Side-chain swaps in a minibinder against arsenate reductase

The target was arsenate reductase from an unclassified Psychromonas.

Target sequence: MSRSSSLNVLFLCTGNSCRSQMAEGFANELKIPNVNFFSAGTEPQELNEIAVSVMQEVEIDISKHRSKTPLELGDIKFDFVFTVCDSANKACPAYFNDSTVICHLFDDPPFMAKGLNDTQDIMNCYRYVRDEIGVWIVALSNSILSENQRVLSQS

Starting binder sequence: SYLEVVQRIRRSARRQVRQLQEAGDRAGLRRFARAKKRRFELFLSFDDEDVRRQARSMIAELERLIRQ

The two are predicted to dock like this:
Amino acid sequence: MSRSSSLNVLFLCTGNSCRSQMAEGFANELKIPNVNFFSAGTEPQELNEIAVSVMQEVEIDISKHRSKTPLELGDIKFDFVFTVCDSANKACPAYFNDSTVICHLFDDPPFMAKGLNDTQDIMNCYRYVRDEIGVWIVALSNSILSENQRVLSQS
Amino acid sequence: SYLEVVQRIRRSARRQVRQLQEAGDRAGLRRFARAKKRRFELFLSFDDEDVRRQARSMIAELERLIRQ
């Protein structure tokens, strides 16, 4: 069967260490058939351990995820690219001319936590953004499913 | 599944409500509840009755917190 029976969705941020990894984690947990979810970063950085910890609190294990560039994902044609930080949004046209690119920015948890010393206050910055991403992913699934059906019905 | 993720988000919201209540931060609690209610309202049009039911239940809880 041709690849055209599946949708490929990319979540793109700068570091691929926190927000895009959370998005991929939630999206995979939805178990949507015939949709493949990926994440990448324009300037990959180590997977954020606080992001891993707060995702585990909602029973989603991203501890084995790896930060990587879009090129490291190989020769994948993406139907949708969601940019989740501003610098990724500015870089995205150069990478993904043939994809539908949609911007949906989230606050940066490391930046929100800057200057905080209490562990729970720091964790709460990440929990807030995690839950905003989670809600967004659930809501987005209707849009992805509707677009998937429209794409598959075009011959 | 959608329902499992919605349930996990609901549990997280309830945990955060408890933290704000224990801190005595009533203004923060009302701000959180209003914002979170708007998020769960997105699920009221979902084509899954269990998801809609979970959303309505959470919205009702959040509305009570806003009124206090």

All structures and effects here were computed, by comparing predicted interfaces, and none was measured.

The first variant changed the binder's tyrosine 2 to phenylalanine and phenylalanine 46 to aspartate, which was predicted to be very unfavorable for binding. Tyr2, in the first helix, had rested against the target's Leu30, Ile32 and Ser141, and Phe46, in a loop, against its Val138 and Asn142. The variant could not be placed reliably. Putting a charge beside Val138 was a plausible cause, though neither swap was tested alone. The starting binder remained the working design.

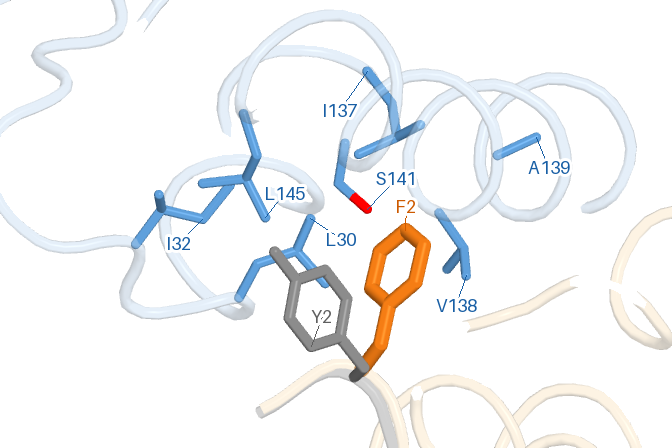
Tyrosine 2 to phenylalanine, overlaid on the earlier pose near target Leu30, Ile32 and Ser141, with the old side chain gray, the new one orange and target residues blue. Throughout, dashed lines are the polar contacts of just the one model drawn; a bond that most other predictions lack is treated as absent in the text.

Swapping tyrosine 2 to proline and serine 12 to alanine improved predicted affinity. Pro2 kept only the contact with target Leu30. Ala12, also in the first helix, gave up serine's hydrogen bonds to target Arg130 and Asp131 and just grazed Glu57, Val58 and Arg130. Meanwhile, the binder's second helix gained contacts, Arg39 with target Tyr128 and Leu42 with Val135. Proline suits the start of a helix and alanine its middle, which may have helped. Both went into the working design.

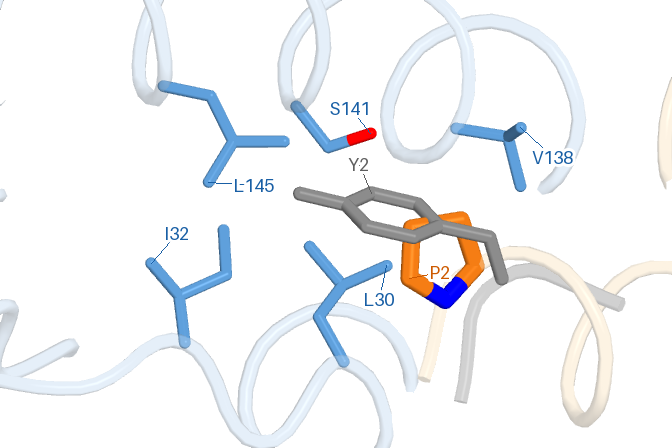
Tyrosine 2 to proline, with target Leu30, Ile32 and Ser141.

With serine 1 to phenylalanine and glutamine 19 to asparagine, the modelled interaction lost much of its strength. The binder's terminal Ser1 had made backbone hydrogen bonds with target Glu29 and Leu30, and Gln19, in the first helix, had hydrogen-bonded to target Gln120. No dependable pose emerged, so I could only guess between crowding by the ring and asparagine's shorter reach.

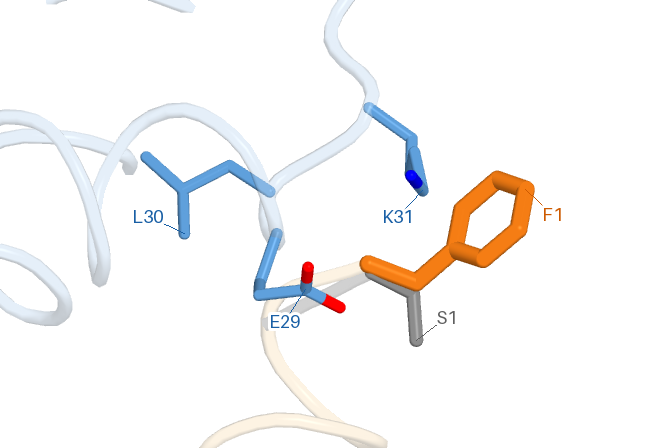
Serine 1 to phenylalanine, with target Glu29, Leu30 and Lys31.

After serine 1 to phenylalanine and alanine 12 to tyrosine, the binder was expected to hold the target far more loosely than the working design did. Its position was again uncertain. Ala12 had sat close to target Glu57, Val58 and Arg130, where a tyrosine might not fit, but Phe1 was shared with the previous variant and could also have been responsible.

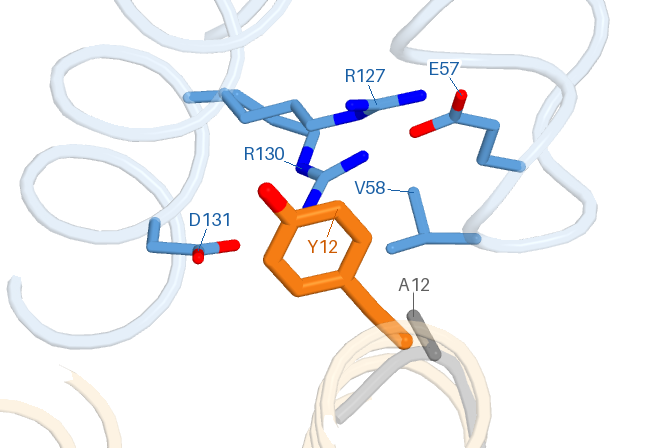
Alanine 12 to tyrosine, overlaid on the earlier pose near target Glu57, Val58 and Arg130.

Following arginine 15 to lysine, the target was predicted to be bound about as well as before. Arg15, in the binder's first helix, had hydrogen-bonded to the backbone of target Glu57, whereas lysine kept the charge but found no lasting partner. That bond apparently contributed little. The working design kept arginine.

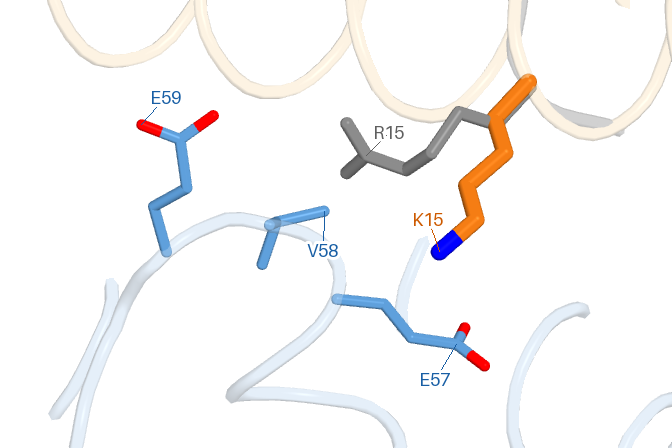
Arginine 15 to lysine, with target Glu57, Val58 and Glu59.

Changing arginine 39 to asparagine and phenylalanine 46 to leucine was computed to be highly favorable for binding. Arg39, in the second helix, had lain against target Tyr128, Asp131 and Val135, with salt bridges to Asp131 and Glu132. Asn39 instead hydrogen-bonded to Glu132 while still touching Val135. Leu46 retained the ring's contacts with target Val138 and Asn142 and added Ala139, perhaps because it fitted that small hydrophobic patch more snugly. The credit could not be divided, but the salt bridges were evidently dispensable. Both swaps were carried forward.

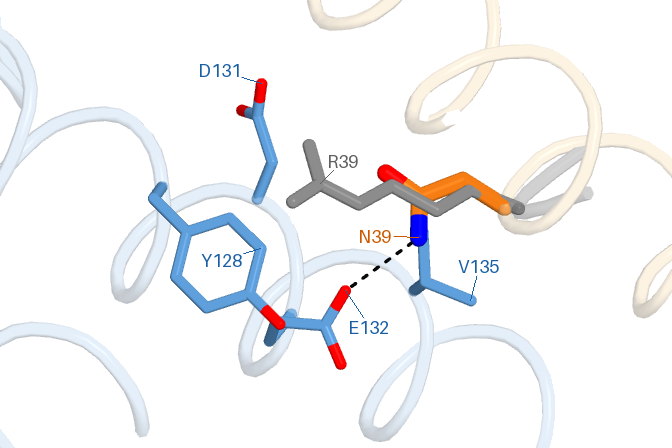
Arginine 39 to asparagine, with target Tyr128, Asp131, Glu132 and Val135.

Leucine 46 to isoleucine lowered predicted affinity relative to this new working design. Isoleucine still met target Val138 and Ala139 but not Asn142, and the binder's Asn39 lost its hydrogen bond to Glu132. The two isomers are similarly hydrophobic, so shape probably mattered: branching nearer the backbone may have changed how this part of the binder sat. Leucine stayed.

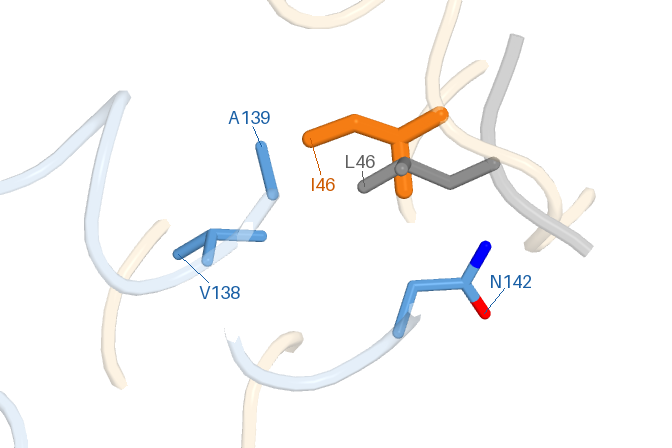
Leucine 46 to isoleucine, with target Val138, Ala139 and Asn142.

The variant with proline 2 to tyrosine and arginine 8 to tyrosine made a weaker modelled interaction. Arg8, in the first helix, had formed a salt bridge with target Glu29 and a hydrogen bond to the Glu59 backbone. Tyr8 lost both, although it hydrogen-bonded to Glu29 and lay against Val58, Glu59 and Ile60. Tyr2 reached beyond target Leu30 to Val138, Ser141 and Asn142, but the binder's Ser1 lost its bond to Leu30 and Val6 left Val138. The added aromatic contact seemingly did not cover those losses, and the pair was dropped.

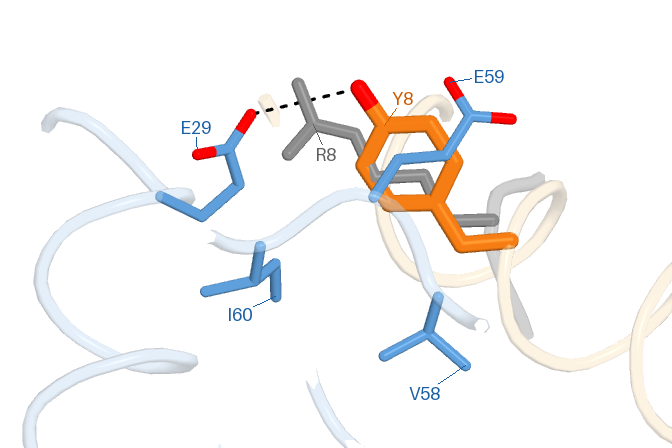
Arginine 8 to tyrosine, with target Glu29, Val58, Glu59 and Ile60.

After isoleucine 9 to methionine, the binder was predicted to grip the target more tightly. This first-helix position had touched target Phe26 and Gly134, and now touched Asp131 and Gly134. Glycine leaves a shallow hollow on a helix surface, and the flexible, unbranched methionine may have settled along it more easily. Met9 joined the working design.

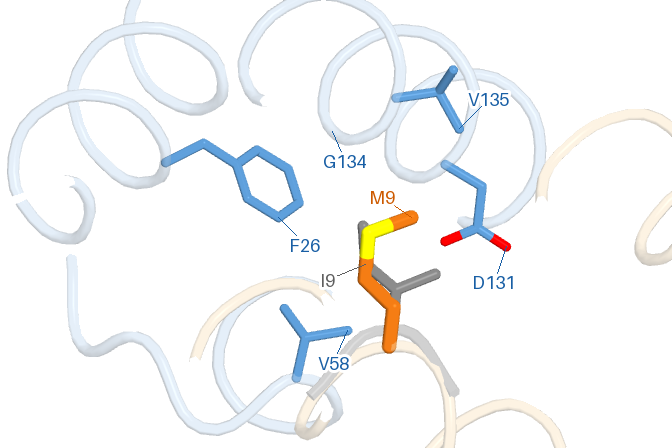
Isoleucine 9 to methionine, with target Phe26, Asp131 and Gly134.

Following asparagine 39 to serine and aspartate 47 to glutamate, the target was expected to be bound less well. Ser39 touched target Asp131 but lost asparagine's hydrogen bond to Glu132 and its contact with Val135. Loop position 47 only skimmed target Asn142 with either acid, which pointed toward the shorter serine without proving it. The binder's Lys36 also came near the like-charged target Arg130. Neither swap was kept.

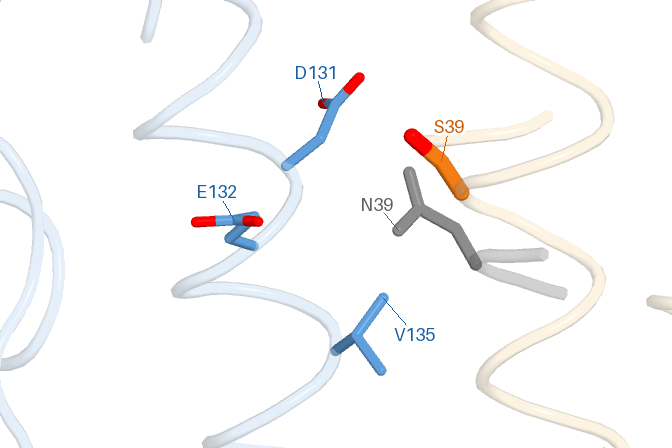
Asparagine 39 to serine, with target Asp131, Glu132 and Val135.

Phenylalanine 43 to tryptophan was unfavorable for predicted binding. Phe43, in the second helix, had covered target Val135 and Val138, and tryptophan extended this to Gly134. However, the binder's Ser1 lost its bond to target Leu30, Val5 left Glu29, Val6 left Val138, and Lys36 approached Arg130. The larger ring probably nudged the first helix out of place, so phenylalanine stayed.

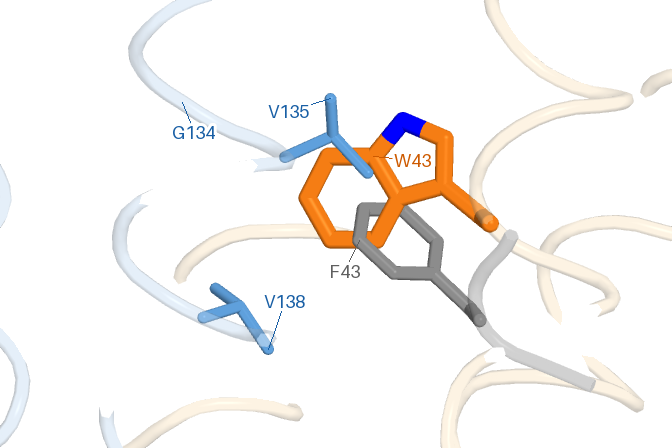
Phenylalanine 43 to tryptophan, with target Gly134, Val135 and Val138.

Arginine 15 to histidine left predicted affinity about where it was. Like lysine earlier, histidine lost the hydrogen bond to the target's Glu57 backbone and made no persistent contact in its place. This reinforced the impression that position 15 carried little weight. The working design was unchanged.

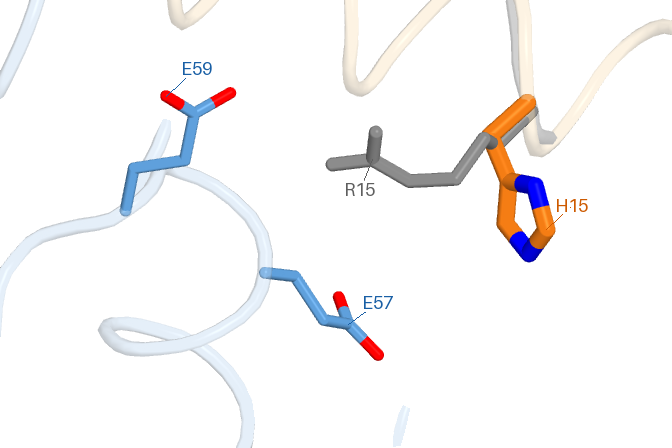
Arginine 15 to histidine, with target Glu57 and Glu59.

With methionine 9 to glutamate and leucine 46 to valine, the computed interaction weakened greatly. Where methionine had lain against target Asp131 and Gly134, Glu9 put a negative charge beside Asp131, which was likely repulsive. Val46 kept leucine's contacts with target Val138 and Ala139, but the binder's Asn39 lost both Glu132 and Val135. That echoed the result with isoleucine, also branched near the backbone, so both swaps may have contributed.

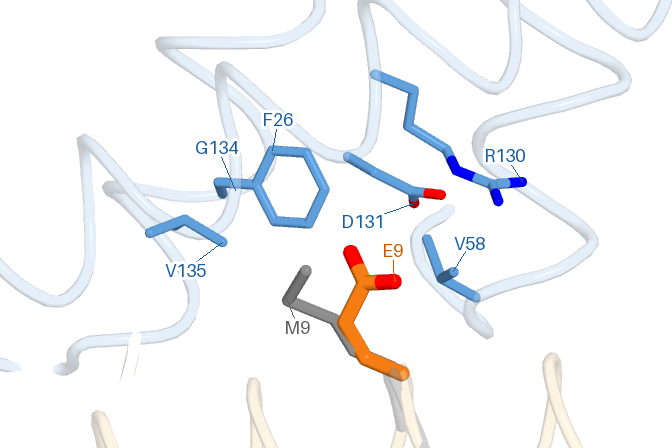
Methionine 9 to glutamate, with target Arg130, Asp131 and Gly134.

After serine 1 to alanine and alanine 12 to leucine, the binder's predicted hold was much looser. Ala1 preserved the backbone bonds with target Glu29 and Leu30. Leu12 added target Glu57 to alanine's contact with Val58, while the binder's Arg15 lost its bond to Glu57. That bond had seemed expendable, so the contacts did not explain such a large drop. I suspected crowding at position 12, though it was not isolated.

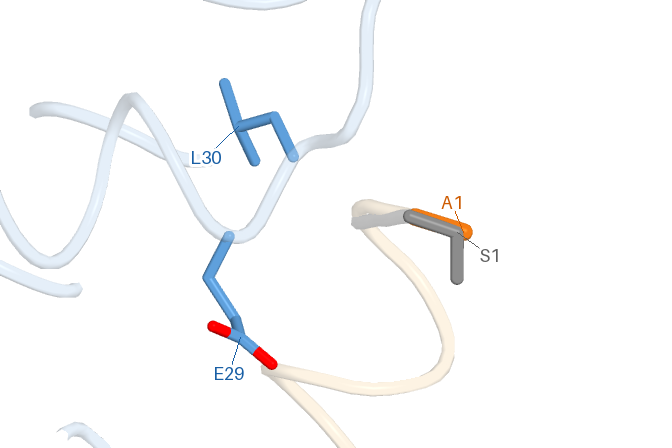
Serine 1 to alanine, with target Glu29 and Leu30.

Following proline 2 to tyrosine and methionine 9 to isoleucine, both returns to starting residues, the target was predicted to be bound far less well. Tyr2 left proline's spot on target Leu30 to touch Ser141 and Leu145 and hydrogen-bond to Asn142. Ile9 kept Gly134 but lost Asp131. The drop exceeded what methionine had gained alone, hinting that tyrosine was also costly despite its new contacts. Pro2 and Met9 stayed.

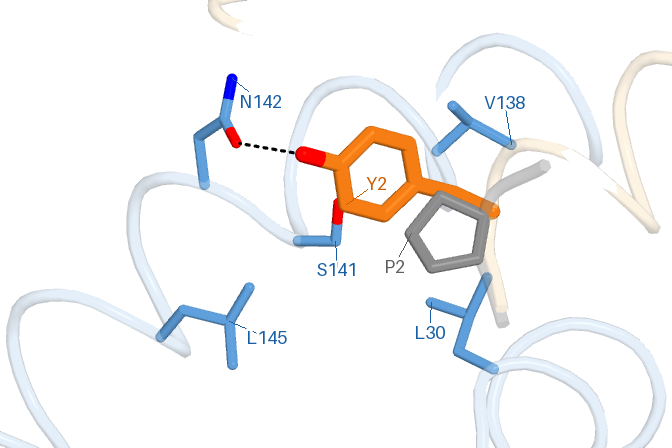
Proline 2 to tyrosine, with target Leu30, Ser141, Asn142 and Leu145.

Arginine 8 to glutamate was strongly unfavorable for modelled binding. The salt bridge with target Glu29, the contact with Val58 and the bond to the Glu59 backbone all disappeared. The binder adopted a different pose, with Glu8 against target Phe111. An acid between Glu29 and Glu59 would probably be repelled, and with the earlier tyrosine result this suggested that the site preferred a positive charge.

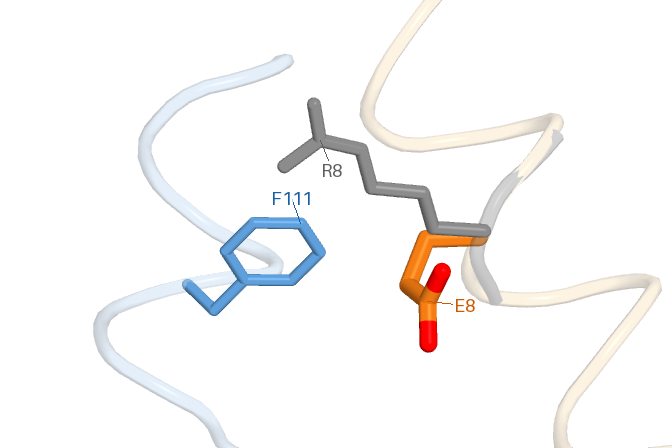
Arginine 8 to glutamate, with the old binder overlaid on the new pose near target Phe111.

Swapping valine 5 to arginine and phenylalanine 43 to methionine caused a large decline in predicted affinity. Val5, in the first helix, had nestled against target Phe26, Glu29 and Val138, and Phe43 against Val135 and Val138. The variant had no trustworthy pose. A long charged side chain in valine's largely hydrophobic site could have been disruptive, as could losing the ring.

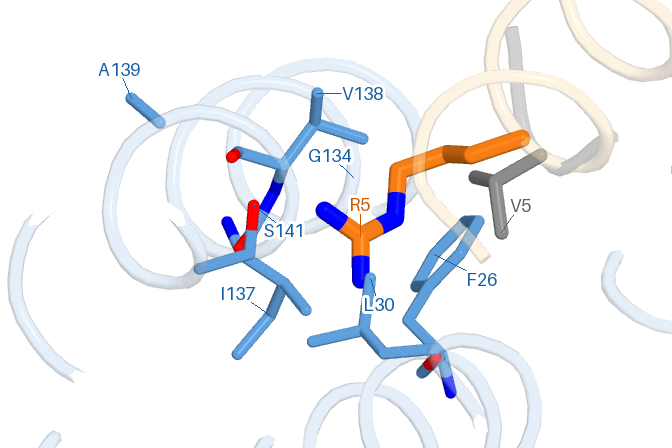
Valine 5 to arginine, overlaid on the earlier pose near target Phe26, Leu30 and Val138.

The best design overall was therefore the Met9 variant, which also carried Pro2, Ala12, Asn39 and Leu46. It had a confidently modelled interface and was predicted to bind far better than the starting binder.

Final binder sequence: SPLEVVQRMRRAARRQVRQLQEAGDRAGLRRFARAKKRNFELFLSLDDEDVRRQARSMIAELERLIRQ

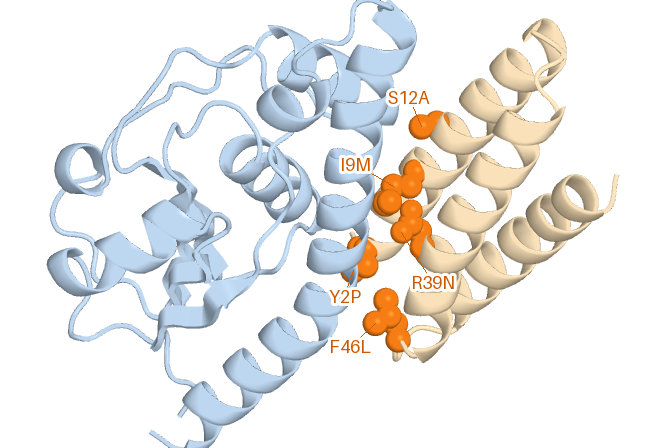
The final complex, with the target pale blue, the binder pale orange and side chains that differ from the start as orange spheres.

For this target, the predictions favored moderately sized hydrophobic side chains over its Phe26, Gly134, Val135, Val138 and Ala139, supplied by the binder's Val5, Val6, Met9, Leu42, Phe43 and Leu46. They also favored arginine at binder position 8, between target Glu29 and Glu59. Single swaps supported Arg8, Met9, Phe43 and Leu46 most directly, while position 15 tolerated both replacements. Paired swaps pointed less firmly to proline at 2 against target Leu30, a small residue at 12 beside Val58, and asparagine at 39 reaching Glu132.

The predictions argued against an acid at 8, tryptophan at 43 and isoleucine at 46. With less certainty, they also disfavored charges at 5, 9 and 46, valine at 46, and bulk at 1, 2 and 12. Larger side chains often touched more of the target while predicted binding got worse.